Target, a C-type lysozyme inhibitor domain-containing protein from Ideonella: MNRPLLWLALAGLSFAACSGVQASSARYHCEGGLVLQADLTPRAGRVLAGQTWWAVKRLREPAVRYRDDKKIVTLAMMGRRATWQEGNGPVLNCELVQPDFPHKF

Starting nanobody, numbered sequentially along the chain: DVQLVESGGGLVQAGGSLGLSCAASGTISSISEMGWYRQAPGKQREMVATSFDEDSFLYADSAKGRFTISRDNAKNTVYLQMNSLKPEDTAVYYCNYLGYNSNGRFRQYWGQGTQVTVSS

The two are predicted to dock like this:
């Protein structure tokens, strides 16, 4: 492939590529058998709780807590532990499932 | 509710570049995911790149280093710049929105899809 315009486009894109932060993924197992999959940056992300996705944003506070726009769900994180609450329901204790060996996921 | 309008698909040669855009209209929540998924014939739909805010992204491994997602919250629009395209990137690319709608319900919405075809 000897198209000079294509090469110039590739070079230009690397400059425009970065304005944000890549999310990190984590899985938690919570009381009652609930599984959470969290894809989070320090500012925002999403949480899959059971079969329901939630878009969330980190609260402006020292504690690491994420909530949705209407403040229905809360994910609070402390090291390997987390809590999950939906509405006025119980606060569920959750444990981080370490990223397994790649061959297990 | 929420309507998603995709544009920018088409046919390109391998090694080429293509930019996609998706504008969301209707009632759009301030905390929302907007991003791009793709589906090749005979394969499951897979995430390509998604954004949680103008500065918060998640990329599939296949997209890292070649694709760039960006988001303009003022326009409720998400973009995907695709470079160094390969024939295996050939797929229908779908815009996705996850957030509250006008009825106060948390929902996932999909665009109609735009075809990207990469010839060798």
């Amino acid at each position: 492939m000897n198209r000079p315009l294509l090469w110039l486009a590739l070079a230009g894109l690397s400059f425009a590529a970065c304005s944000g932060v890549q999310a990190s993924s984590a899985r938690y197992h919570c009381e009652g058998g609930l599984v959470l999959q969290a894809d989070l940056t320090p500012r925002a992300g999403r949480v899959l709780a059971g079969q329901t996705w939630w878009a969330v944003k980190r609260l402006r506070e020292p504690a690491v807590r994420y909530r949705d726009d209407k403040k229905i769900v809360t994910l609070a994180m402390m090291g390997r532990r987390a809590t999950w609450q939906e509405g006025n329901g119980p606060v569920l204790n959750c444990e981080l499932v370490q990223p397994d060996f790649p061959h297990k996921f | 509710d929420v309507q998603l309008v995709e544009s920018g698909g088409g046919l390109v040669q391998a090694g080429g570049s293509l930019g996609l855009s998706c504008a969301a209209s209707g009632t759009i929540s301030s905390i929302s995911e907007m991003g791009w998924y793709r589906q090749a014939p005979g394969k499951q739909r897979e995430m390509v790149a998604t954004s949680f805010d103008e500065d918060s992204f998640l990329y599939a491994d296949s997209a890292k280093g070649r694709f760039t997602i960006s988001r303009d919250n003022a326009k409720n629009t998400v973009y995907l710049q695709m470079n160094s395209l390969k024939p295996e990137d050939t797929a229908v690319y779908y815009c996705n929105y996850l957030g509250y709608n006008s009825n106060g319900r948390f929902r996932q919405y999909w665009g109609q899809g735009t075809q990207v075809t990469v010839s060798s």

All structures and binding outcomes described here were computed predictions, and none was measured experimentally.

Step 1 introduced I31G/Y100W into the binder. I31 in CDR1 had rested against target A55, V56, K57 and D69, while Y100 in CDR3 had hydrogen-bonded to target D68 and lain along D68–K70. Predicted affinity fell sharply relative to the starting design, which remained the reference, meaning the best design so far. The variant could not be placed reliably on the target. Removing the isoleucine side chain or the tyrosine hydroxyl could each have been responsible.

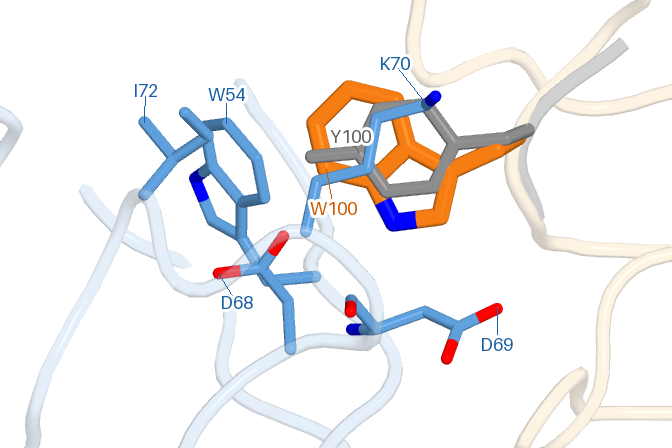
Y100W overlaid on the earlier pose, with the old side chain in gray, the new one in orange and target W54, D68, D69, K70 and I72 in blue. Throughout, dashed lines are the polar contacts of just the one model drawn; a bond that most other predictions lack is treated as absent in the text.

Step 2 tested Y100D alone, replacing the tyrosine that met the target's D68–K70 loop. Modelled binding got worse, and no dependable pose emerged. Aspartate probably gave up the ring's packing while bringing negative charge close to two target carboxylates.

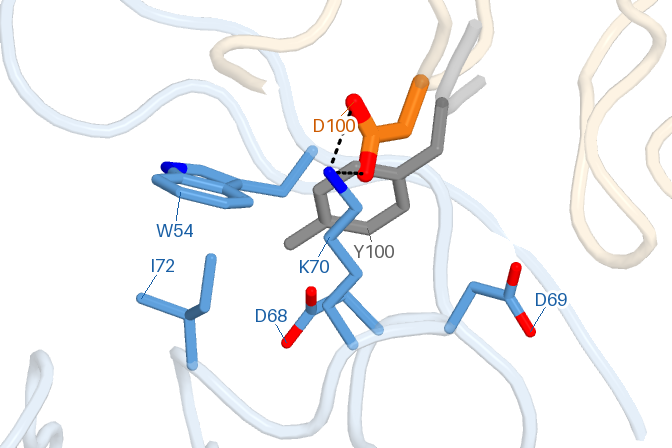
Y100D beside target D68, D69 and K70.

Step 3 combined S29R/F52H. Binder S29 had only grazed target D69, whereas F52 in CDR2 had covered target D39, A44, G45 and R46. The pair was predicted to reduce affinity greatly, and the binding geometry was uncertain. The more polar histidine may have suited this patch poorly, although an effect of the new arginine could not be excluded.

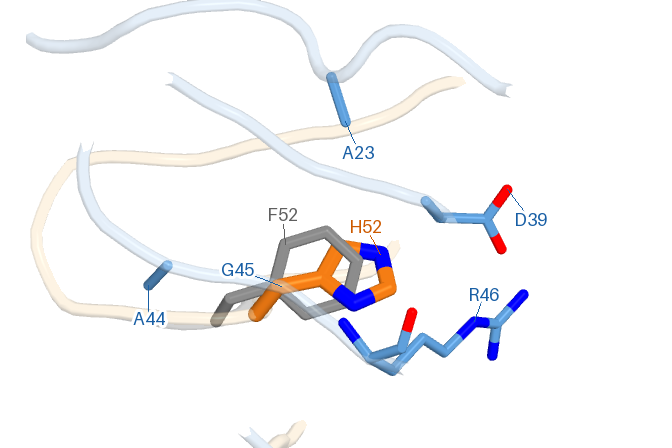
F52H overlaid on the earlier pose, near target D39, A44, G45 and R46.

Step 4 made the replacements D55E/G104V. Binder D55 had formed a main-chain hydrogen bond with target V21 and a salt bridge with R43, and binder G104 had lightly brushed target K70. The target was predicted to be bound better, and the variant became the reference. E55 kept the aspartate's contacts, V104 stayed peripheral, and binder D53 gained a salt bridge to target R43. The longer glutamate may have let both acids engage that arginine, but neither replacement was tested alone.

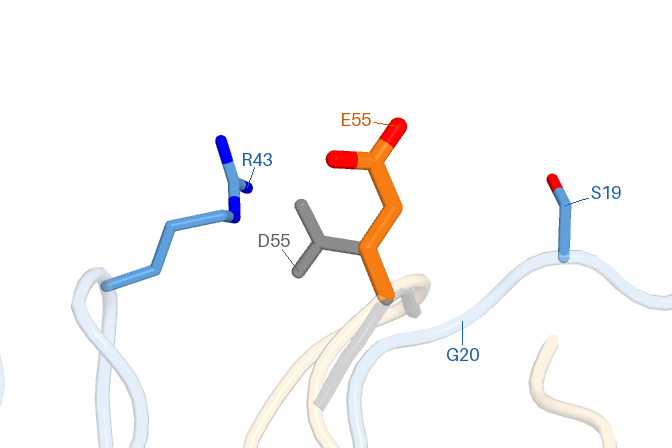
D55E with target S19, G20 and R43.

Step 5 introduced F106M in CDR3, where the phenylalanine had lain against target W53, W54 and A55. Computed affinity was higher, and the replacement was carried forward. M106 touched W54 and A55 but not W53. Binder L98 now reached target A55, and binder S29 hydrogen-bonded to target D69. The flexible methionine perhaps allowed its neighbors to settle more closely onto the target.

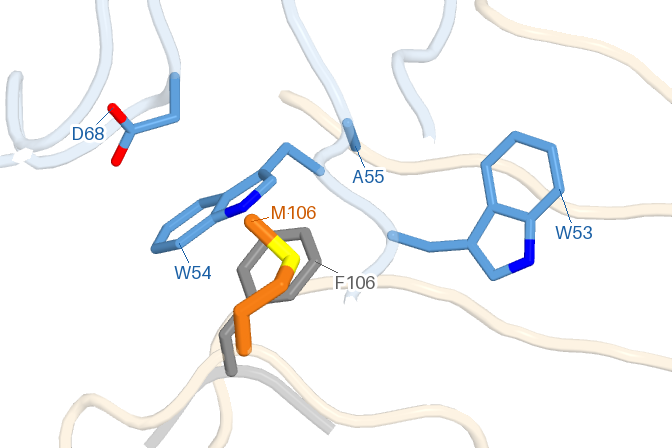
F106M against target W53, W54 and A55.

Step 6 tested F52L at the ring covering target D39 and A44–R46. The predicted effect on binding was detrimental. Leucine retained A44–R46 but no longer reached D39, and binder S29 lost its hydrogen bond to target D69. New contacts from binder S30 to target D69 and from binder D53 to target A44 apparently did not compensate.

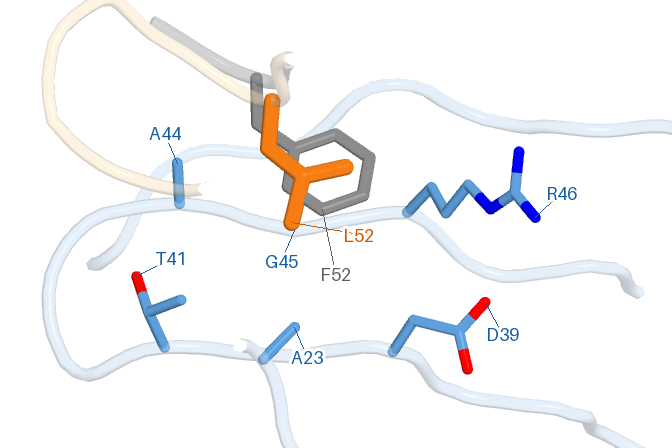
F52L among target D39, A44, G45 and R46.

Step 7 combined D53E/L98D. Binder D53 had paired with target R43, and L98 had contacted target W53 and A55. Predicted affinity fell steeply, with no reliable placement of the binder. A carboxylate against that nonpolar surface was a likely cause, though lengthening the acid at position 53 may also have mattered.

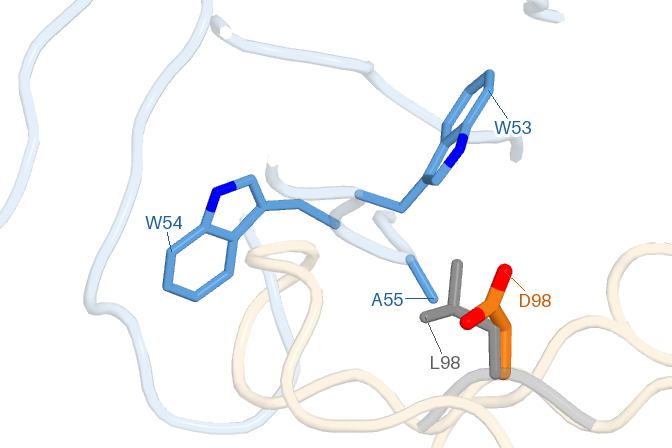
L98D overlaid on the earlier pose, facing target W53, W54 and A55.

Step 8 introduced S56R/L98F, replacing the serine hydrogen-bonded to target T41 and the leucine beside target W53 and A55. Modelled binding got much worse, and the complex was poorly defined. Both new side chains were larger, so crowding at either site was plausible.

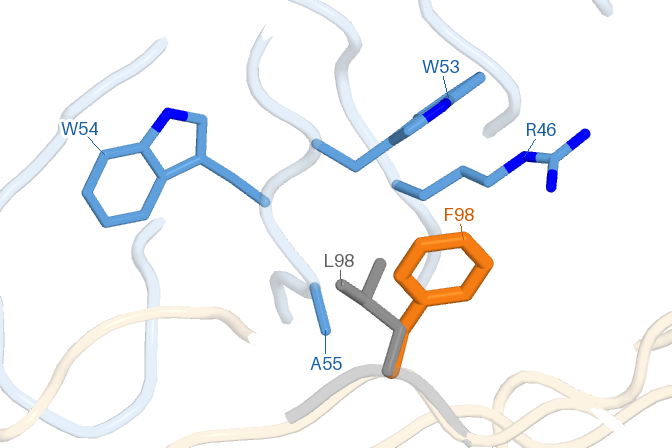
L98F overlaid on the earlier pose, near target R46, W53 and A55.

Step 9 made the CDR1 replacements S29F/I31R. S29 had hydrogen-bonded to target D69, and I31 had nestled against target A55–K57 and D69. The pair was predicted to reduce affinity severely. F29 made no stable contact, while R31 formed a salt bridge with D69 but left A55–K57. Among other rearrangements, binder E33 lost its salt bridge to target R46, and binder Y100 lost contact with D69. The new charge pair seemed a poor substitute for the original packing and hydrogen bond.

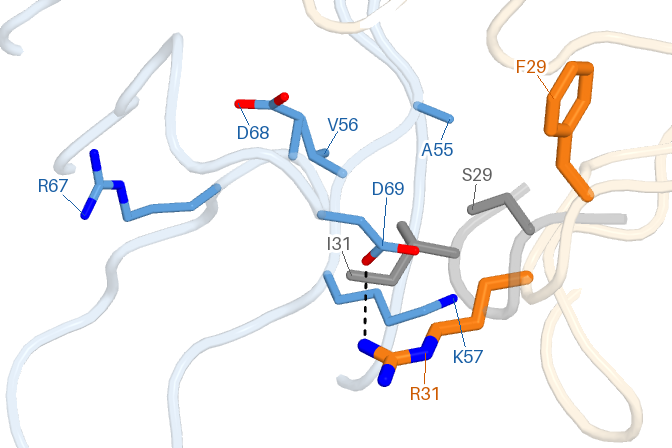
S29F/I31R with target A55, V56, K57 and D69.

Step 10 tested E55I/Q108D. Binder E55 had engaged target V21 and R43, whereas Q108 had scarcely reached target W53. The target was predicted to be bound far less well than by the reference. I55 preserved the main-chain bond and the packing against R43, but the salt bridge disappeared, as did the bond from binder S29 to target D69. D108 remained marginal. Either a nonpolar group beside R43 or an acid near W53 could have been costly.

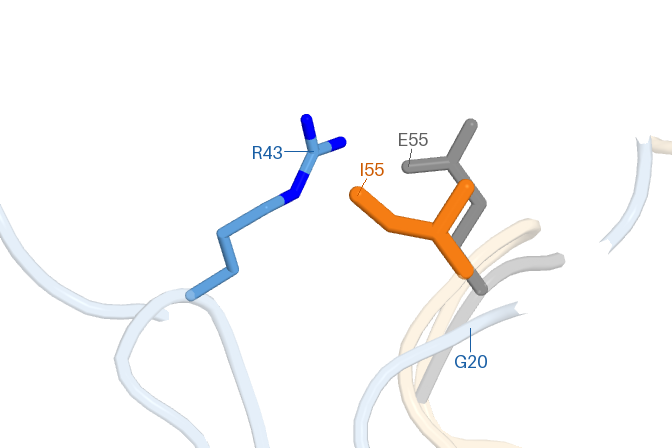
E55I beside target G20 and R43.

Step 11 combined E33S/F52L. Binder E33 had formed a salt bridge with target R46, and F52 had covered target D39 and A44–R46. Computed affinity was higher, and both replacements entered the reference. S33 only skimmed target R46 and A55, L52 lay on A44–R46, and binder D53 gained contact with target A44. Since F52L alone had been unfavorable on the same reference, E33S accounted for the reversal, at least alongside leucine. The contacts did not explain why giving up a salt bridge helped.

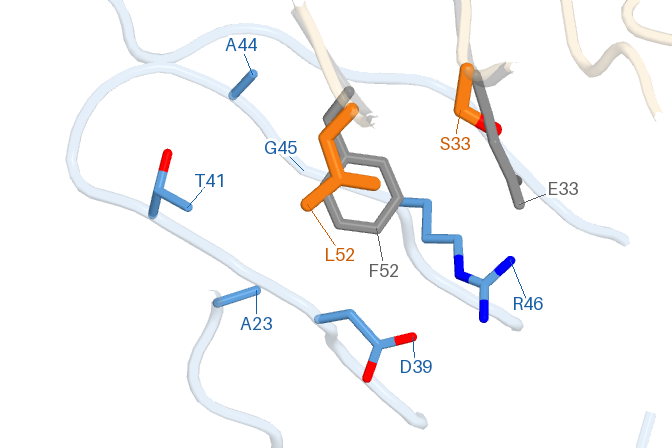
E33S/F52L near target D39, A44, G45 and R46.

Step 12 introduced S56T/F57L in CDR2. S56 had hydrogen-bonded to target T41, while F57 had rested on target G20 and made main-chain bonds with V21 and A23. The predicted effect was strongly detrimental, and no trustworthy pose was obtained. Although both replacements were conservative, an added methyl group or a missing ring may have disturbed the backbone pairing.

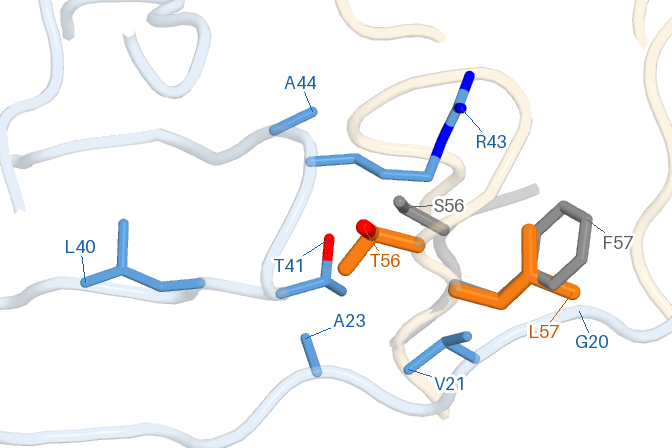
S56T/F57L overlaid on the earlier pose, with target G20, V21, A23 and T41.

Step 13 tested L52E at the leucine lying on target A44, G45 and R46. Predicted affinity fell far below that of the reference, and the binder's position was unresolved. Despite the nearby arginine, this site appeared to favor nonpolar packing, and target D39 may have repelled the glutamate.

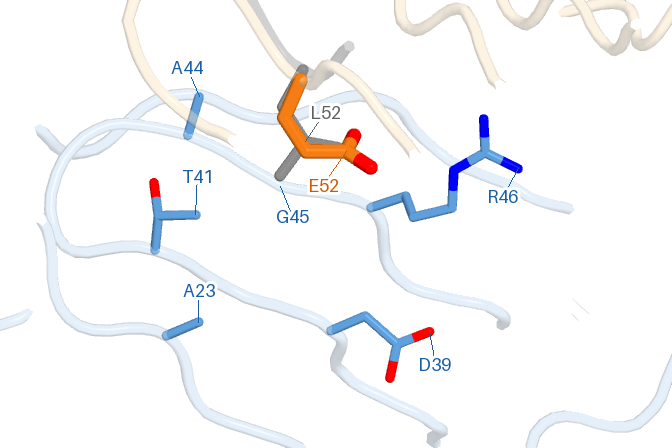
L52E among target D39, A44, G45 and R46.

Step 14 introduced E55Q, replacing the acid salt-bridged to target R43 with its amide. Modelled binding stayed about where it was, and the reference kept E55. Glutamine maintained the main-chain bond to target V21 and both packed against and hydrogen-bonded to R43. A neutral polar partner of similar length thus seemed sufficient.

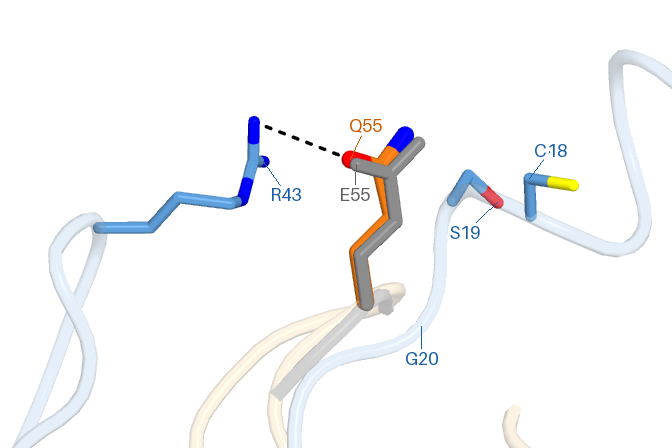
E55Q with target S19, G20 and R43.

Step 15 combined E55D/M106Y. Binder E55 had contacted target V21 and R43, and M106 had touched target W54 and A55. The pair was predicted to reduce affinity greatly. D55 kept the main-chain bond and salt bridge but lost its packing against R43. Y106 added contact with target W53 and a hydrogen bond to the A55 backbone. Those additions did not explain the result, which was nevertheless consistent with steps 4 and 5: the shorter acid, the aromatic ring or both may have fitted less well.

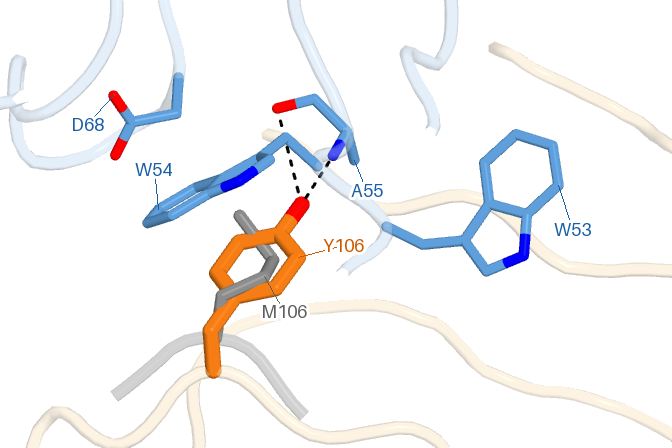
M106Y against target W53, W54 and A55.

Step 16 made the replacements F57W/M106V. Binder F57 had lain along target G20, V21 and A23, and M106 against target W54 and A55. The target was predicted to be bound less well than by the reference. W57 preserved its predecessor's contacts and added a hydrogen bond to the target S19 backbone, while V106 touched only W54. Valine's shorter reach may have outweighed the new bond, although tryptophan could have carried its own cost.

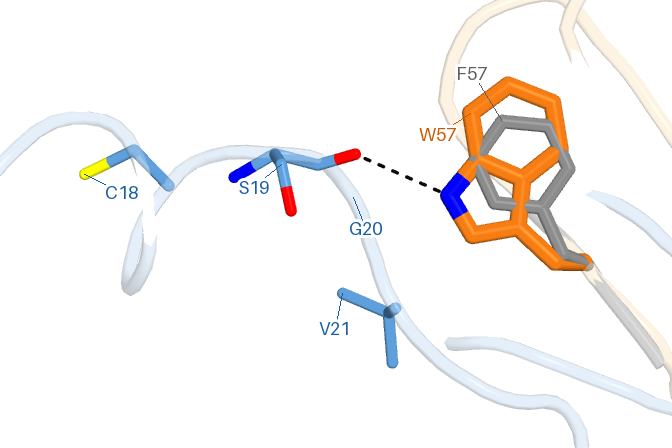
F57W beside target S19, G20 and V21.

Step 17 tested S32T/L98F. Binder S32 had made only glancing contact with target A55, and L98 had sat against target W53 and A55. Computed affinity was much lower, and no well-defined complex resulted. L98F had also appeared in step 8, suggesting that the ring was too bulky here, but it was never tested alone.

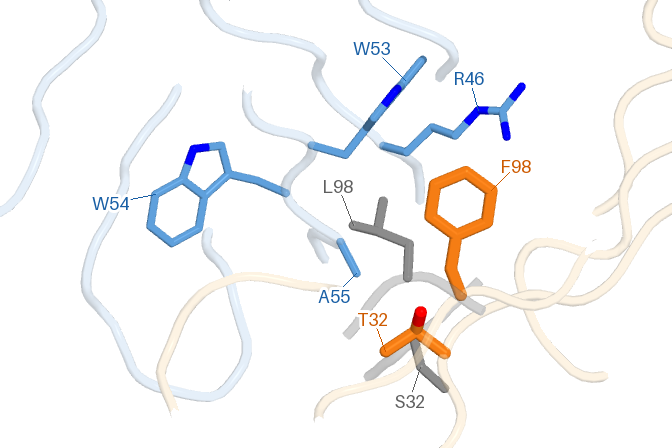
S32T/L98F near target R46, W53, W54 and A55.

Step 18 introduced S30D/L52H. Binder S30 had been at the edge of contact with target D69, and L52 had covered target A44–R46. The predicted effect on binding was strongly detrimental, leaving the pose uncertain. The new aspartate may have been repelled by D69, and histidine, as in step 3, may have been too polar for position 52.

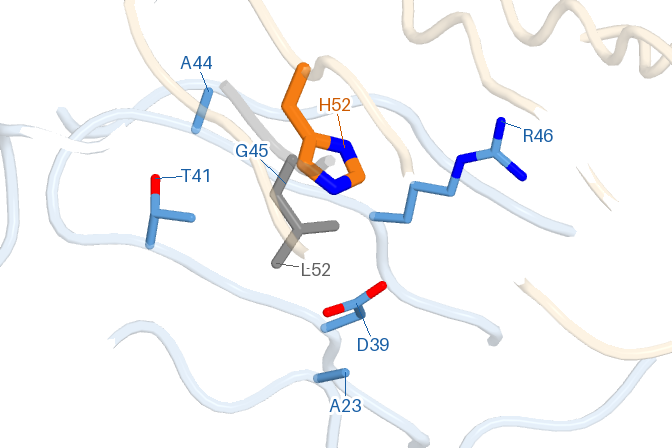
L52H among target D39, A44, G45 and R46.

The best design was the reference established in step 11, which carried E33S/F52L/D55E/G104V/F106M. It was predicted to bind far better than the starting nanobody, with a confidently modelled interface.

Final sequence: DVQLVESGGGLVQAGGSLGLSCAASGTISSISSMGWYRQAPGKQREMVATSLDEESFLYADSAKGRFTISRDNAKNTVYLQMNSLKPEDTAVYYCNYLGYNSNVRMRQYWGQGTQVTVSS

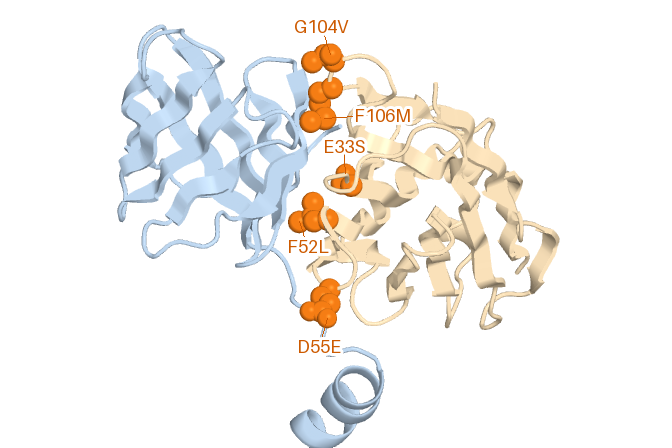
The final complex, with the target in pale blue, the binder in pale orange and the side chains that differ from the start as orange spheres.

Overall, the predictions favored moderately sized nonpolar side chains against the target's W53–K57 strand, supplied by binder I31, L98 and M106. Methionine outperformed phenylalanine at 106, whereas the evidence at 31 and 98 came only from paired replacements. The target's D68–K70 loop was held by hydrogen bonds from binder S29 and Y100, with tyrosine preferred over aspartate at 100.

In CDR2, the favored design paired the backbone of binder residues 55 and 57 with the target's V21–A23 segment, kept S56 against target T41 and F57 against G20, and met target R43 with D53 and a long polar residue, glutamate or glutamine, at 55. Target A44–R46 was best served by a hydrophobic residue at binder position 52, where leucine was advantageous only together with S33, while binder Y37 hydrogen-bonded to R46.

The predictions disfavored acids at binder positions 52 and 100. With less certainty about the individual replacements, they also argued against glycine or arginine at 31, histidine at 52, isoleucine at 55, larger residues at 56, and aspartate or phenylalanine at 98. An added salt bridge or hydrogen bond was not in itself a sign of better predicted binding, particularly when existing packing was lost.